Reading a Binding Interface One Replacement at a Time: A Minibinder for a Helicobacter Glycosyltransferase

The target was a glycosyltransferase family 9 protein from Helicobacter, possibly only one domain of it, and its sequence was: MRTIGFLHTYQVGDNIMTFPALYALKKIYDCRVVVFGNALMCEMLRYCEFVDERVDIGYLSEDSIPTIDSYHCDVIILTNSRRAFIKNLQATNAKLIITPIKLFALFAMRVRTPSLYLLYAYRNLPEWQRHLLLVRCVDSKKYDEKKLSLDFTQAKIRTAKEHREFARACMRDVDMSRAASCGGGGL
The binder was a 68-residue minibinder, and its starting sequence was: MTKKEKKELRKEIKGLLKEMIKYAASPEDKKLIKKVKKLSEKKKLSNKQAIKVVNYLIEQGYVRFKEN

Modelled complex:
Amino acid sequence: MRTIGFLHTYQVGDNIMTFPALYALKKIYDCRVVVFGNALMCEMLRYCEFVDERVDIGYLSEDSIPTIDSYHCDVIILTNSRRAFIKNLQATNAKLIITPIKLFALFAMRVRTPSLYLLYAYRNLPEWQRHLLLVRCVDSKKYDEKKLSLDFTQAKIRTAKEHREFARACMRDVDMSRAASCGGGGL
Amino acid sequence: MTKKEKKELRKEIKGLLKEMIKYAASPEDKKLIKKVKKLSEKKKLSNKQAIKVVNYLIEQGYVRFKEN
């Protein structure tokens, strides 16, 4: 069983854009999925069924390498193509690094990108679909065979029972804005 | 957690809720997510509470990844 790392630490606030890709990784490749992210990413994925490990590395740097190496990833998917990040991952023990399309990445050792023939399509895709093109790079034949059977409405995380109870109560309070007004005491 | 770290996490949660609004499953879901975003911005939800609400909304299908 392969271990596939998924590294998303650069662009904060778009963590939900990674969920379809993480779902696809697990469903298509039957692999161990290790996410390298920040604290928010790890907390969001805490109960996620399609992620096996959640690792808070904060911002990717040389100091991250020993931690990343301890998970023995066969493949690491990087959701951006910043040169410094690619160079740091080339110093890891990963056998293959997958990045978005970038000129530097095309000539980098052990780095694979989506096909250049996809360049215009890539630029026009929503971020969550761009991540799926990275997932495809792991094994394009198997991806193409299985992708059409996936329902991406299922690319959602799970919550604990007590967290759901809190959230339901909070949602009642949000819908009960009239109660907050009445709580202000005026009749 | 430090004051600086709390502030940065609040900015992360704000960005996350903005993206959730963009991919809301319905107009009603969009309005609800907007209300949650306002509560978080006004610090009426702690960062930890906001994350619990966000995760609940995602689990319950308030956000939809739809292919064209």
């Amino acid at each position: 069983m392969r271990t596939i790392g998924f590294l998303h630490t650069y662009q904060v606030g778009d963590n939900i854009m990674t969920f379809p890709a993480l779902y696809a990784l697990k469903k298509i490749y039957d692999c161990r999925v290790v996410v390298f992210g920040n604290a928010l990413m790890c907390e969001m994925l805490r109960y996620c069924e399609f992620v096996d490990e959640r690792v808070d590395i904060g911002y990717l740097s040389e100091d991250s390498i020993p931690t990343i190496d301890s998970y023995h990833c066969d493949v690491i998917i990087l959701t951006n193509s910043r040169r410094a990040f690619i160079k740091n991952l080339q110093a890891t023990n990963a056998k293959l690094i997958i990045t978005p399309i970038k000129l530097f990445a095309l000539f980098a050792m052990r780095v694979r990108t989506p096909s250049l023939y996809l360049l215009y399509a890539y630029r026009n895709l929503p971020e969550w679909q761009r991540h799926l093109l990275l997932v495809r790079c792991v094994d394009s034949k198997k991806y193409d065979e299985k992708k059409l059977s996936l329902d991406f409405t299922q690319a959602k995380i799970r919550t604990a029972k007590e967290h759901r109870e809190f959230a339901r109560a909070c949602m009642r309070d949000v819908d009960m804005s009239r109660a907050a007004s009445c709580g202000g005491g005026g009749l | 957690m430090t004051k600086k770290e709390k502030k940065e996490l609040r900015k992360e949660i704000k960005g996350l809720l903005k993206e959730m609004i963009k991919y809301a499953a319905s107009p009603e879901d969009k309005k609800l997510i907007k209300k949650v975003k306002k509560l978080s911005e006004k610090k009426k939800l702690s960062n930890k509470q906001a994350i619990k609400v966000v995760n609940y909304l995602i689990e319950q299908g308030y956000v939809r990844f739809k292919e064209n």

Every structure and every outcome described here was computed; none was measured in an assay, so whether any of these designs really binds is unknown.

The target site combined a greasy patch with charged and polar edges. Target residues I16, M17, F19, P20 and W128 formed one hydrophobic area, L40 and M44 another, and A167, C170, M171 and V174 a third along a helix. Around them lay basic residues such as K147 and R164, and polar loop residues such as T159. The binder met this surface with three helices and a short tail. Helix 1 placed L9, L16 and Y23 against hydrophobic target residues, while its E12 hydrogen-bonded to target N38. Helix 2 leaned L32, V36 and L39 on M171 and V174. Helix 3 ran through the middle of the site, with Y56 near R164 and I58 against F19 and I157. Its E59 formed a salt bridge with target R164 and hydrogen bonds with T159. In the tail, F65 sat among I16, M17, P20 and W128, and E67 paired with K147.

Each candidate below carried one replacement and was compared with the incumbent, the best design so far. A replacement was kept only if it came out ahead.

The first candidate changed F to P at position 65, in the binder's tail. It came out far behind in the prediction, and the starting design remained the incumbent. F65 had filled a hydrophobic area made by target residues I16, M17, P20 and W128. With P, the model gave no placement reliable enough to read contacts from. A likely reason is that the small proline side chain could not replace the broad hydrophobic surface of phenylalanine.

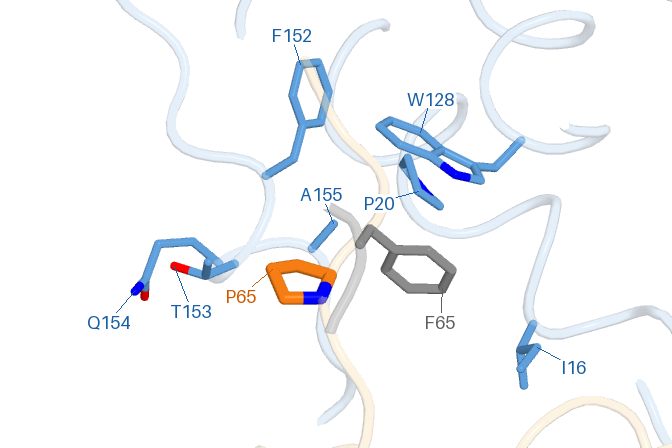
Close-up of F to P at position 65, with the variant laid onto the earlier design's pose and target residues including I16, P20 and W128 drawn; the old side chain is gray, the new one orange and the target's residues blue. Here and below, any dashes link polar atoms that lie close in one sampled model; a bond that most other predictions lack is treated as absent in the text.

Next came K to T at position 52, on helix 3. Computed binding went down, so K stayed. Both side chains rested against target residues H163 and F166, so the local contacts do not account for the drop. Threonine is shorter than lysine and carries no positive charge, and either loss may have mattered. Elsewhere, the salt bridge between binder E67 and target K147 disappeared, while binder E19 gained a contact with G13.

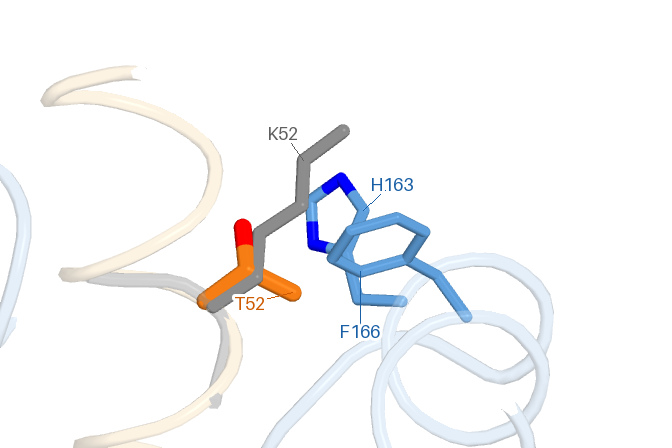
Close-up of K to T at position 52, with target residues H163 and F166.

The following candidate replaced E with W at position 67, in the tail. It ranked about level with the incumbent and was not adopted. E67 had touched target W128 and formed a salt bridge with K147. W67 gave up that charge pairing and spread over I16, F19, P20, W128 and A155. Nearby, binder Y23 lost its contact with W128, and I58 shifted from F19 and K156 towards I16. One reading is that the new hydrophobic contact roughly offset what was lost.

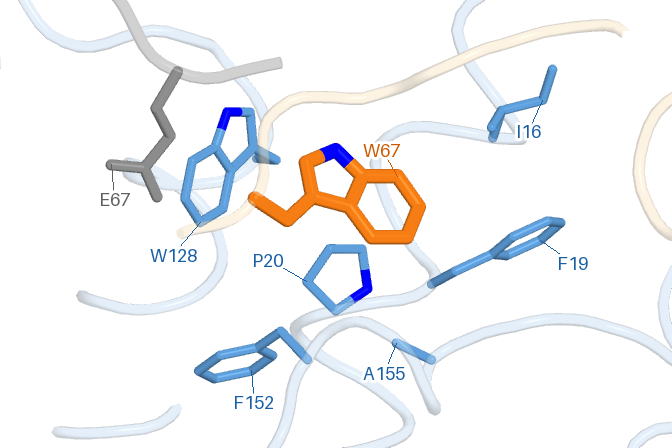
Close-up of E to W at position 67, with the old binder laid onto the new pose and target residues including I16, F19, P20, W128 and A155.

At position 57, on helix 3, L was changed to F. This candidate was predicted to weaken binding by a large margin, and L was retained. L57 had made only marginal contact with target M171. F57 pressed against that residue more fully, yet binder V36, on helix 2, lost its own contact with M171. The bulkier ring may have been hard to accommodate here, so that a gain at one residue came at a cost to its surroundings.

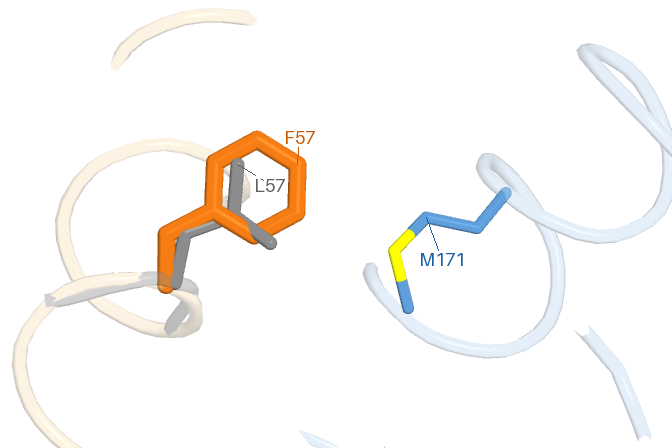
Close-up of L to F at position 57, with target residue M171.

Position 65 was then revisited with F to L. Computed binding held steady, and the incumbent was left unchanged. L65 reached the same target residues as F65: I16, M17, P20 and W128. Several neighboring contacts were rearranged, including the loss of Y23 from W128 and of I58 from K156. Leucine lacks the aromatic ring but is still sizeable and hydrophobic, which may be what this pocket mainly asks for. That would also fit the poor result with proline.

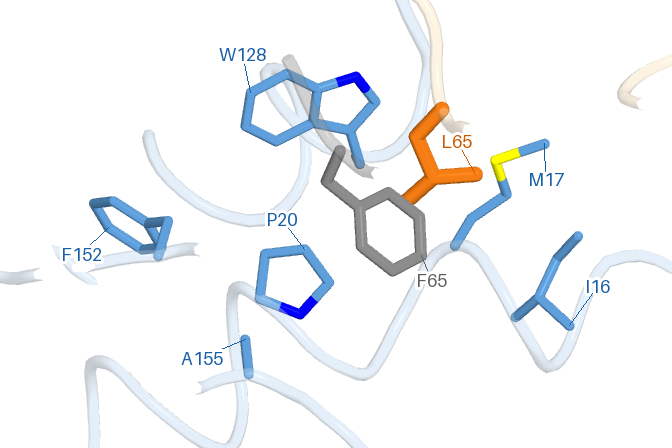
Close-up of F to L at position 65, with target residues including I16, M17, P20 and W128.

Another candidate carried V to I at position 53, on helix 3. The prediction barely separated it from the incumbent, and V stayed. Both side chains lay against target A167 and C170. Isoleucine is only slightly larger and equally hydrophobic, so a neutral result is unsurprising. The one loss noted elsewhere was the contact between binder I58 and target K156.

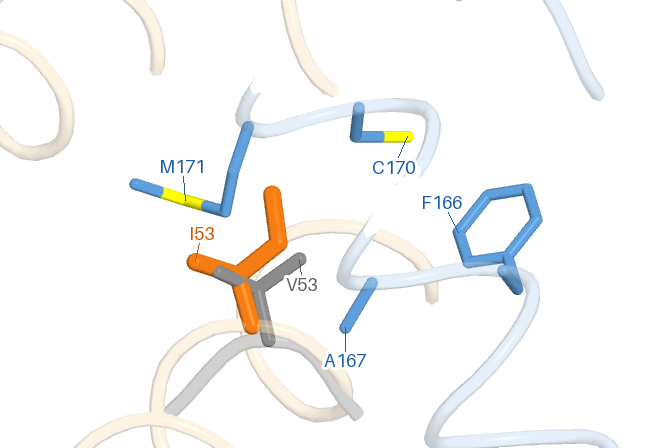
Close-up of V to I at position 53, with target residues F166, A167, C170 and M171.

N to D at position 55, also on helix 3, followed. It ranked far lower than the incumbent and was dropped. N55 had rested against target I157. No dependable placement emerged for D55, so its contacts cannot be compared. The two side chains are close in size, which points to the added negative charge as the probable problem, since I157 offers a hydrophobic surface and nothing to balance that charge.

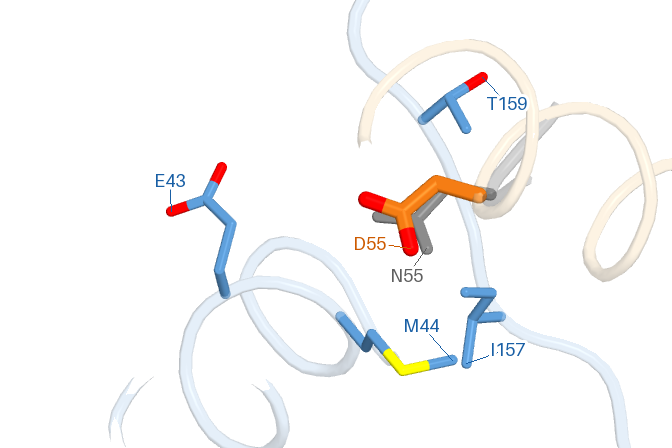
Close-up of N to D at position 55, with the variant laid onto the earlier design's pose and target residues E43, M44, I157 and T159.

The next replacement was I to L at position 58, on helix 3. This one was predicted to strengthen binding, and L58 was carried forward in a new incumbent. I58 had touched target F19, K156 and I157. L58 kept F19 and I157, and traded K156 for I16. Both residues are hydrophobic and alike in size, so the benefit may come from leucine's different shape meeting a more hydrophobic set of neighbors.

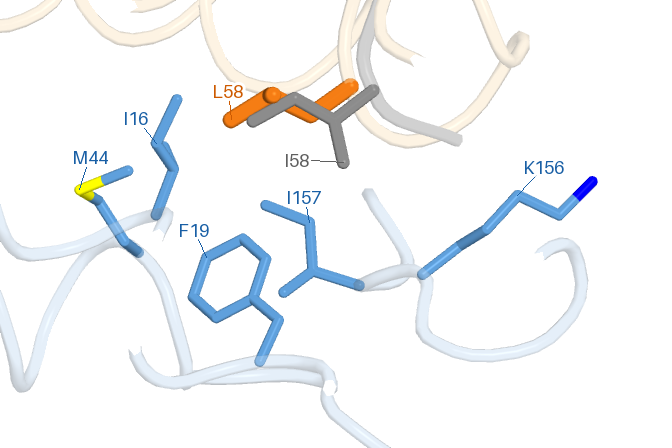
Close-up of I to L at position 58, with target residues I16, F19, M44, K156 and I157.

On that new background, K was changed to F at position 11, on helix 1. Computed binding was essentially unmoved, and K remained. K11 had only grazed target V12, whereas F11 made a firmer hydrophobic contact with it. At the same time, binder V53 gained F166 and binder E59 lost I157. The added contact with V12 evidently brought no clear predicted advantage, perhaps because this position lies at the margin of the interface.

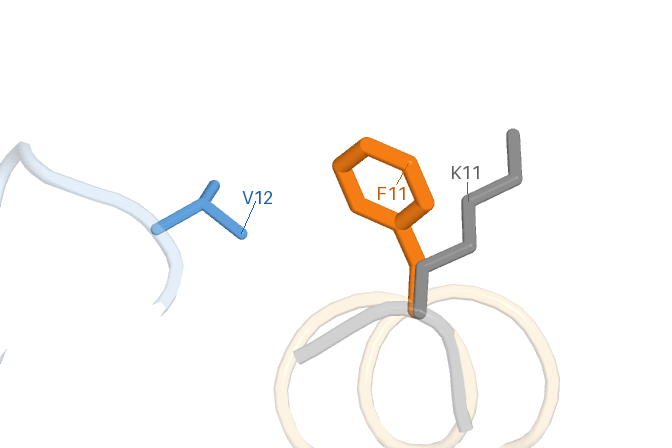
Close-up of K to F at position 11, with target residue V12.

Position 55 came up again, this time as N to M. The candidate came out ahead in the prediction, and M55 joined L58 in the incumbent. N55 had touched target M44 and I157. M55 kept both and also reached E43, T159 and H163. Methionine is longer and more hydrophobic than asparagine, which suits M44 and I157 and probably explains much of the gain. A hydrogen bond between the backbones of binder L16 and target G13 also appeared, so the local contacts may not be the whole story.

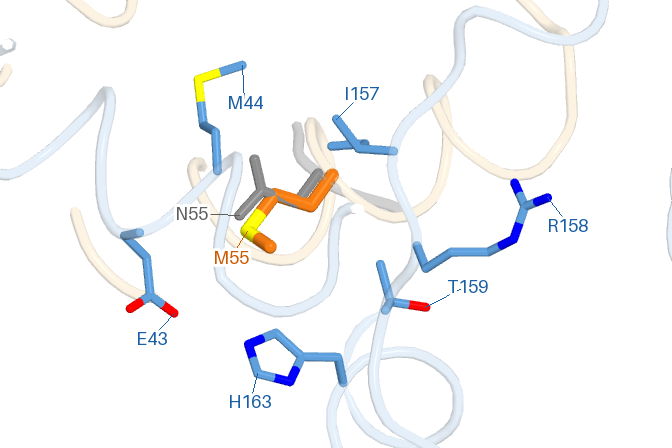
Close-up of N to M at position 55, with target residues E43, M44, I157, R158, T159 and H163.

G to I at position 15, on helix 1, was the next candidate. It scarcely changed the prediction and was not kept. G15 had barely met target G13, and I15 made a fuller contact there. Meanwhile binder L16 lost its contacts with G13 and L40 but gained one with I16. The larger side chain may simply have exchanged one set of modest contacts for another.

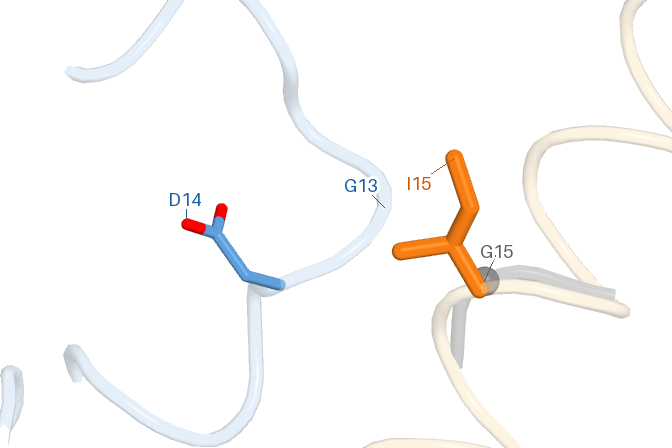
Close-up of G to I at position 15, with target residues G13 and D14.

Then E was replaced by W at position 59, on helix 3. Computed binding fell sharply, and E was retained. E59 had formed a salt bridge with target R164 and hydrogen bonds with T159, both to its side chain and to its backbone. W59 still lay against R158, T159 and R164, but none of those polar interactions survived. Losing a negative charge beside a basic arginine is the likeliest reason, as tryptophan's size did not make up for it.

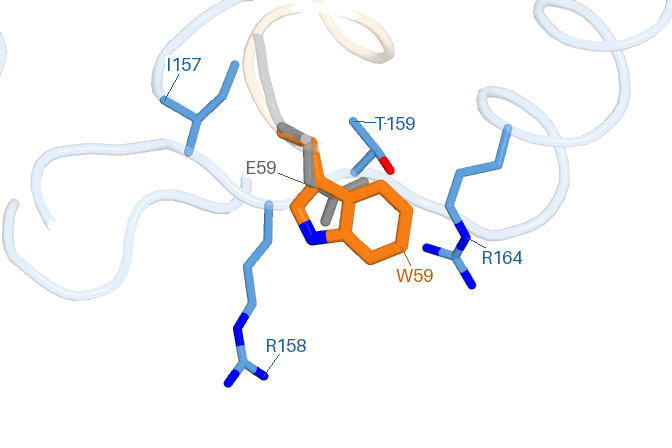
Close-up of E to W at position 59, with target residues I157, R158, T159 and R164.

The next candidate took E to N at position 19, on helix 1. It ranked higher than the incumbent, so N19 was carried forward alongside L58 and M55. E19 had sat against target D14 and I16. N19 hydrogen-bonded to D14 and to the backbone of G13, and touched I16 and M17. The backbone hydrogen bond between L16 and G13 was lost. A plausible explanation is that the change removed a negative charge from beside the acidic D14.

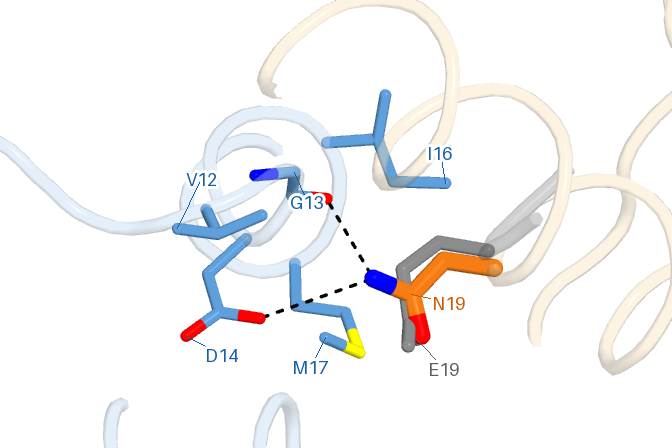
Close-up of E to N at position 19, with target residues V12, G13, D14, I16 and M17.

Position 67 was tested again with E to V. The outcome was about even, and E stayed in place. The salt bridge with target K147 vanished, and V67 only grazed W128. Since the prediction hardly responded, that salt bridge, which sits out on the binder's tail, probably contributed little to the computed result.

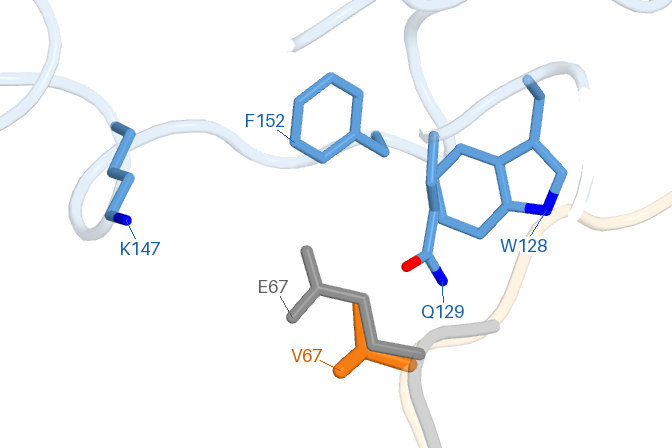
Close-up of E to V at position 67, with target residues W128, Q129, K147 and F152.

K to E at position 11 reversed the charge at a position already tried with F. Again the prediction showed no meaningful difference, and K was kept. Both K11 and E11 made only slight contact with target V12. Basic, aromatic and acidic side chains had now given similar results here, which suggests a position with little influence on predicted binding.

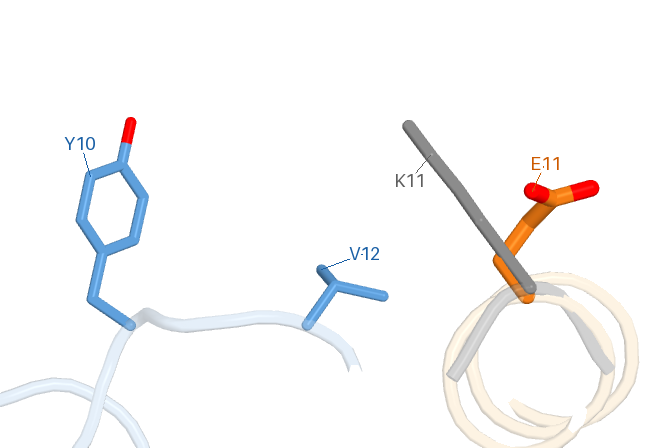
Close-up of K to E at position 11, with target residues Y10 and V12.

On helix 2, E was changed to M at position 28. This candidate finished level with the incumbent and was set aside. Neither side chain made a lasting contact with the target, so there was little through which the replacement could act directly.

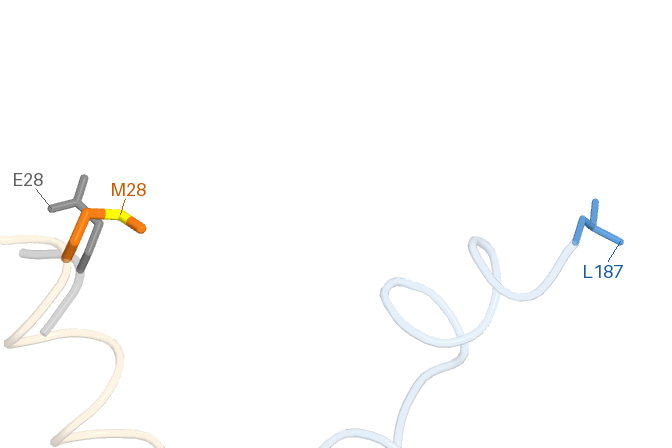
Close-up of E to M at position 28, with target residue L187.

N to Q at position 19 probed the newly adopted asparagine. Computed binding stayed about where it was, and N19 was retained. N19 had hydrogen-bonded to D14 and the backbone of G13 while touching I16 and M17; Q19 kept only the contact with I16. Because the prediction did not suffer, those hydrogen bonds cannot be given firm credit for the earlier gain. Both residues are uncharged, which fits the idea that relief from a negative charge near D14 mattered more.

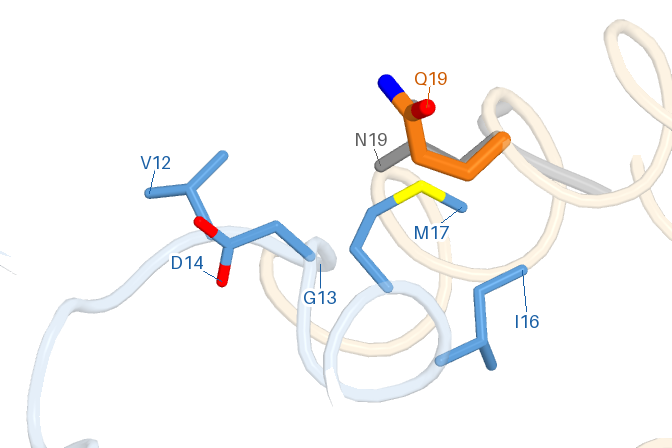
Close-up of N to Q at position 19, with target residues V12, G13, D14, I16 and M17.

The overall best design was therefore the one carrying L58, M55 and N19, and it was predicted to bind far better than the starting design. Its sequence was: MTKKEKKELRKEIKGLLKNMIKYAASPEDKKLIKKVKKLSEKKKLSNKQAIKVVMYLLEQGYVRFKEN

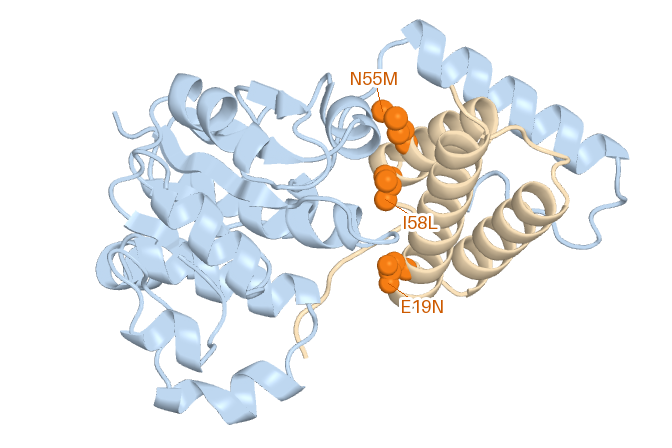
The whole final complex, with the target in pale blue, the binder in pale orange, and the side chains that differ from the start shown as orange spheres.

Taken together, the predictions favor a binder that matches this target's hydrophobic patches and respects its charges. Helix 3 carries much of the interface. Position 55 favors a long hydrophobic side chain such as M, against M44 and I157, and an acidic D there should be avoided. Position 58 favors L over I, though the reason is less certain. Position 59 favors an acidic side chain that can pair with R164 and hydrogen-bond with T159; W was a poor substitute. K is the better choice over T at position 52, although the contacts do not show why, and L is better than the bulkier F at position 57. V and I look interchangeable at position 53.

In the tail, position 65 wants a sizeable hydrophobic side chain, either F or L, to cover I16, M17, P20 and W128, and P should be avoided. Position 67 is tolerant, with E, W and V giving similar predictions. On helix 1, position 19 favors a neutral polar residue, N or Q, over E beside the acidic D14. Positions 11 and 15, and position 28 on helix 2, offered no clear gain from the replacements tried. The broader lesson is that a new contact is not a benefit in itself: several candidates touched more of the target without any predicted improvement. What counted was whether the new side chain suited its neighbors without costing something important nearby.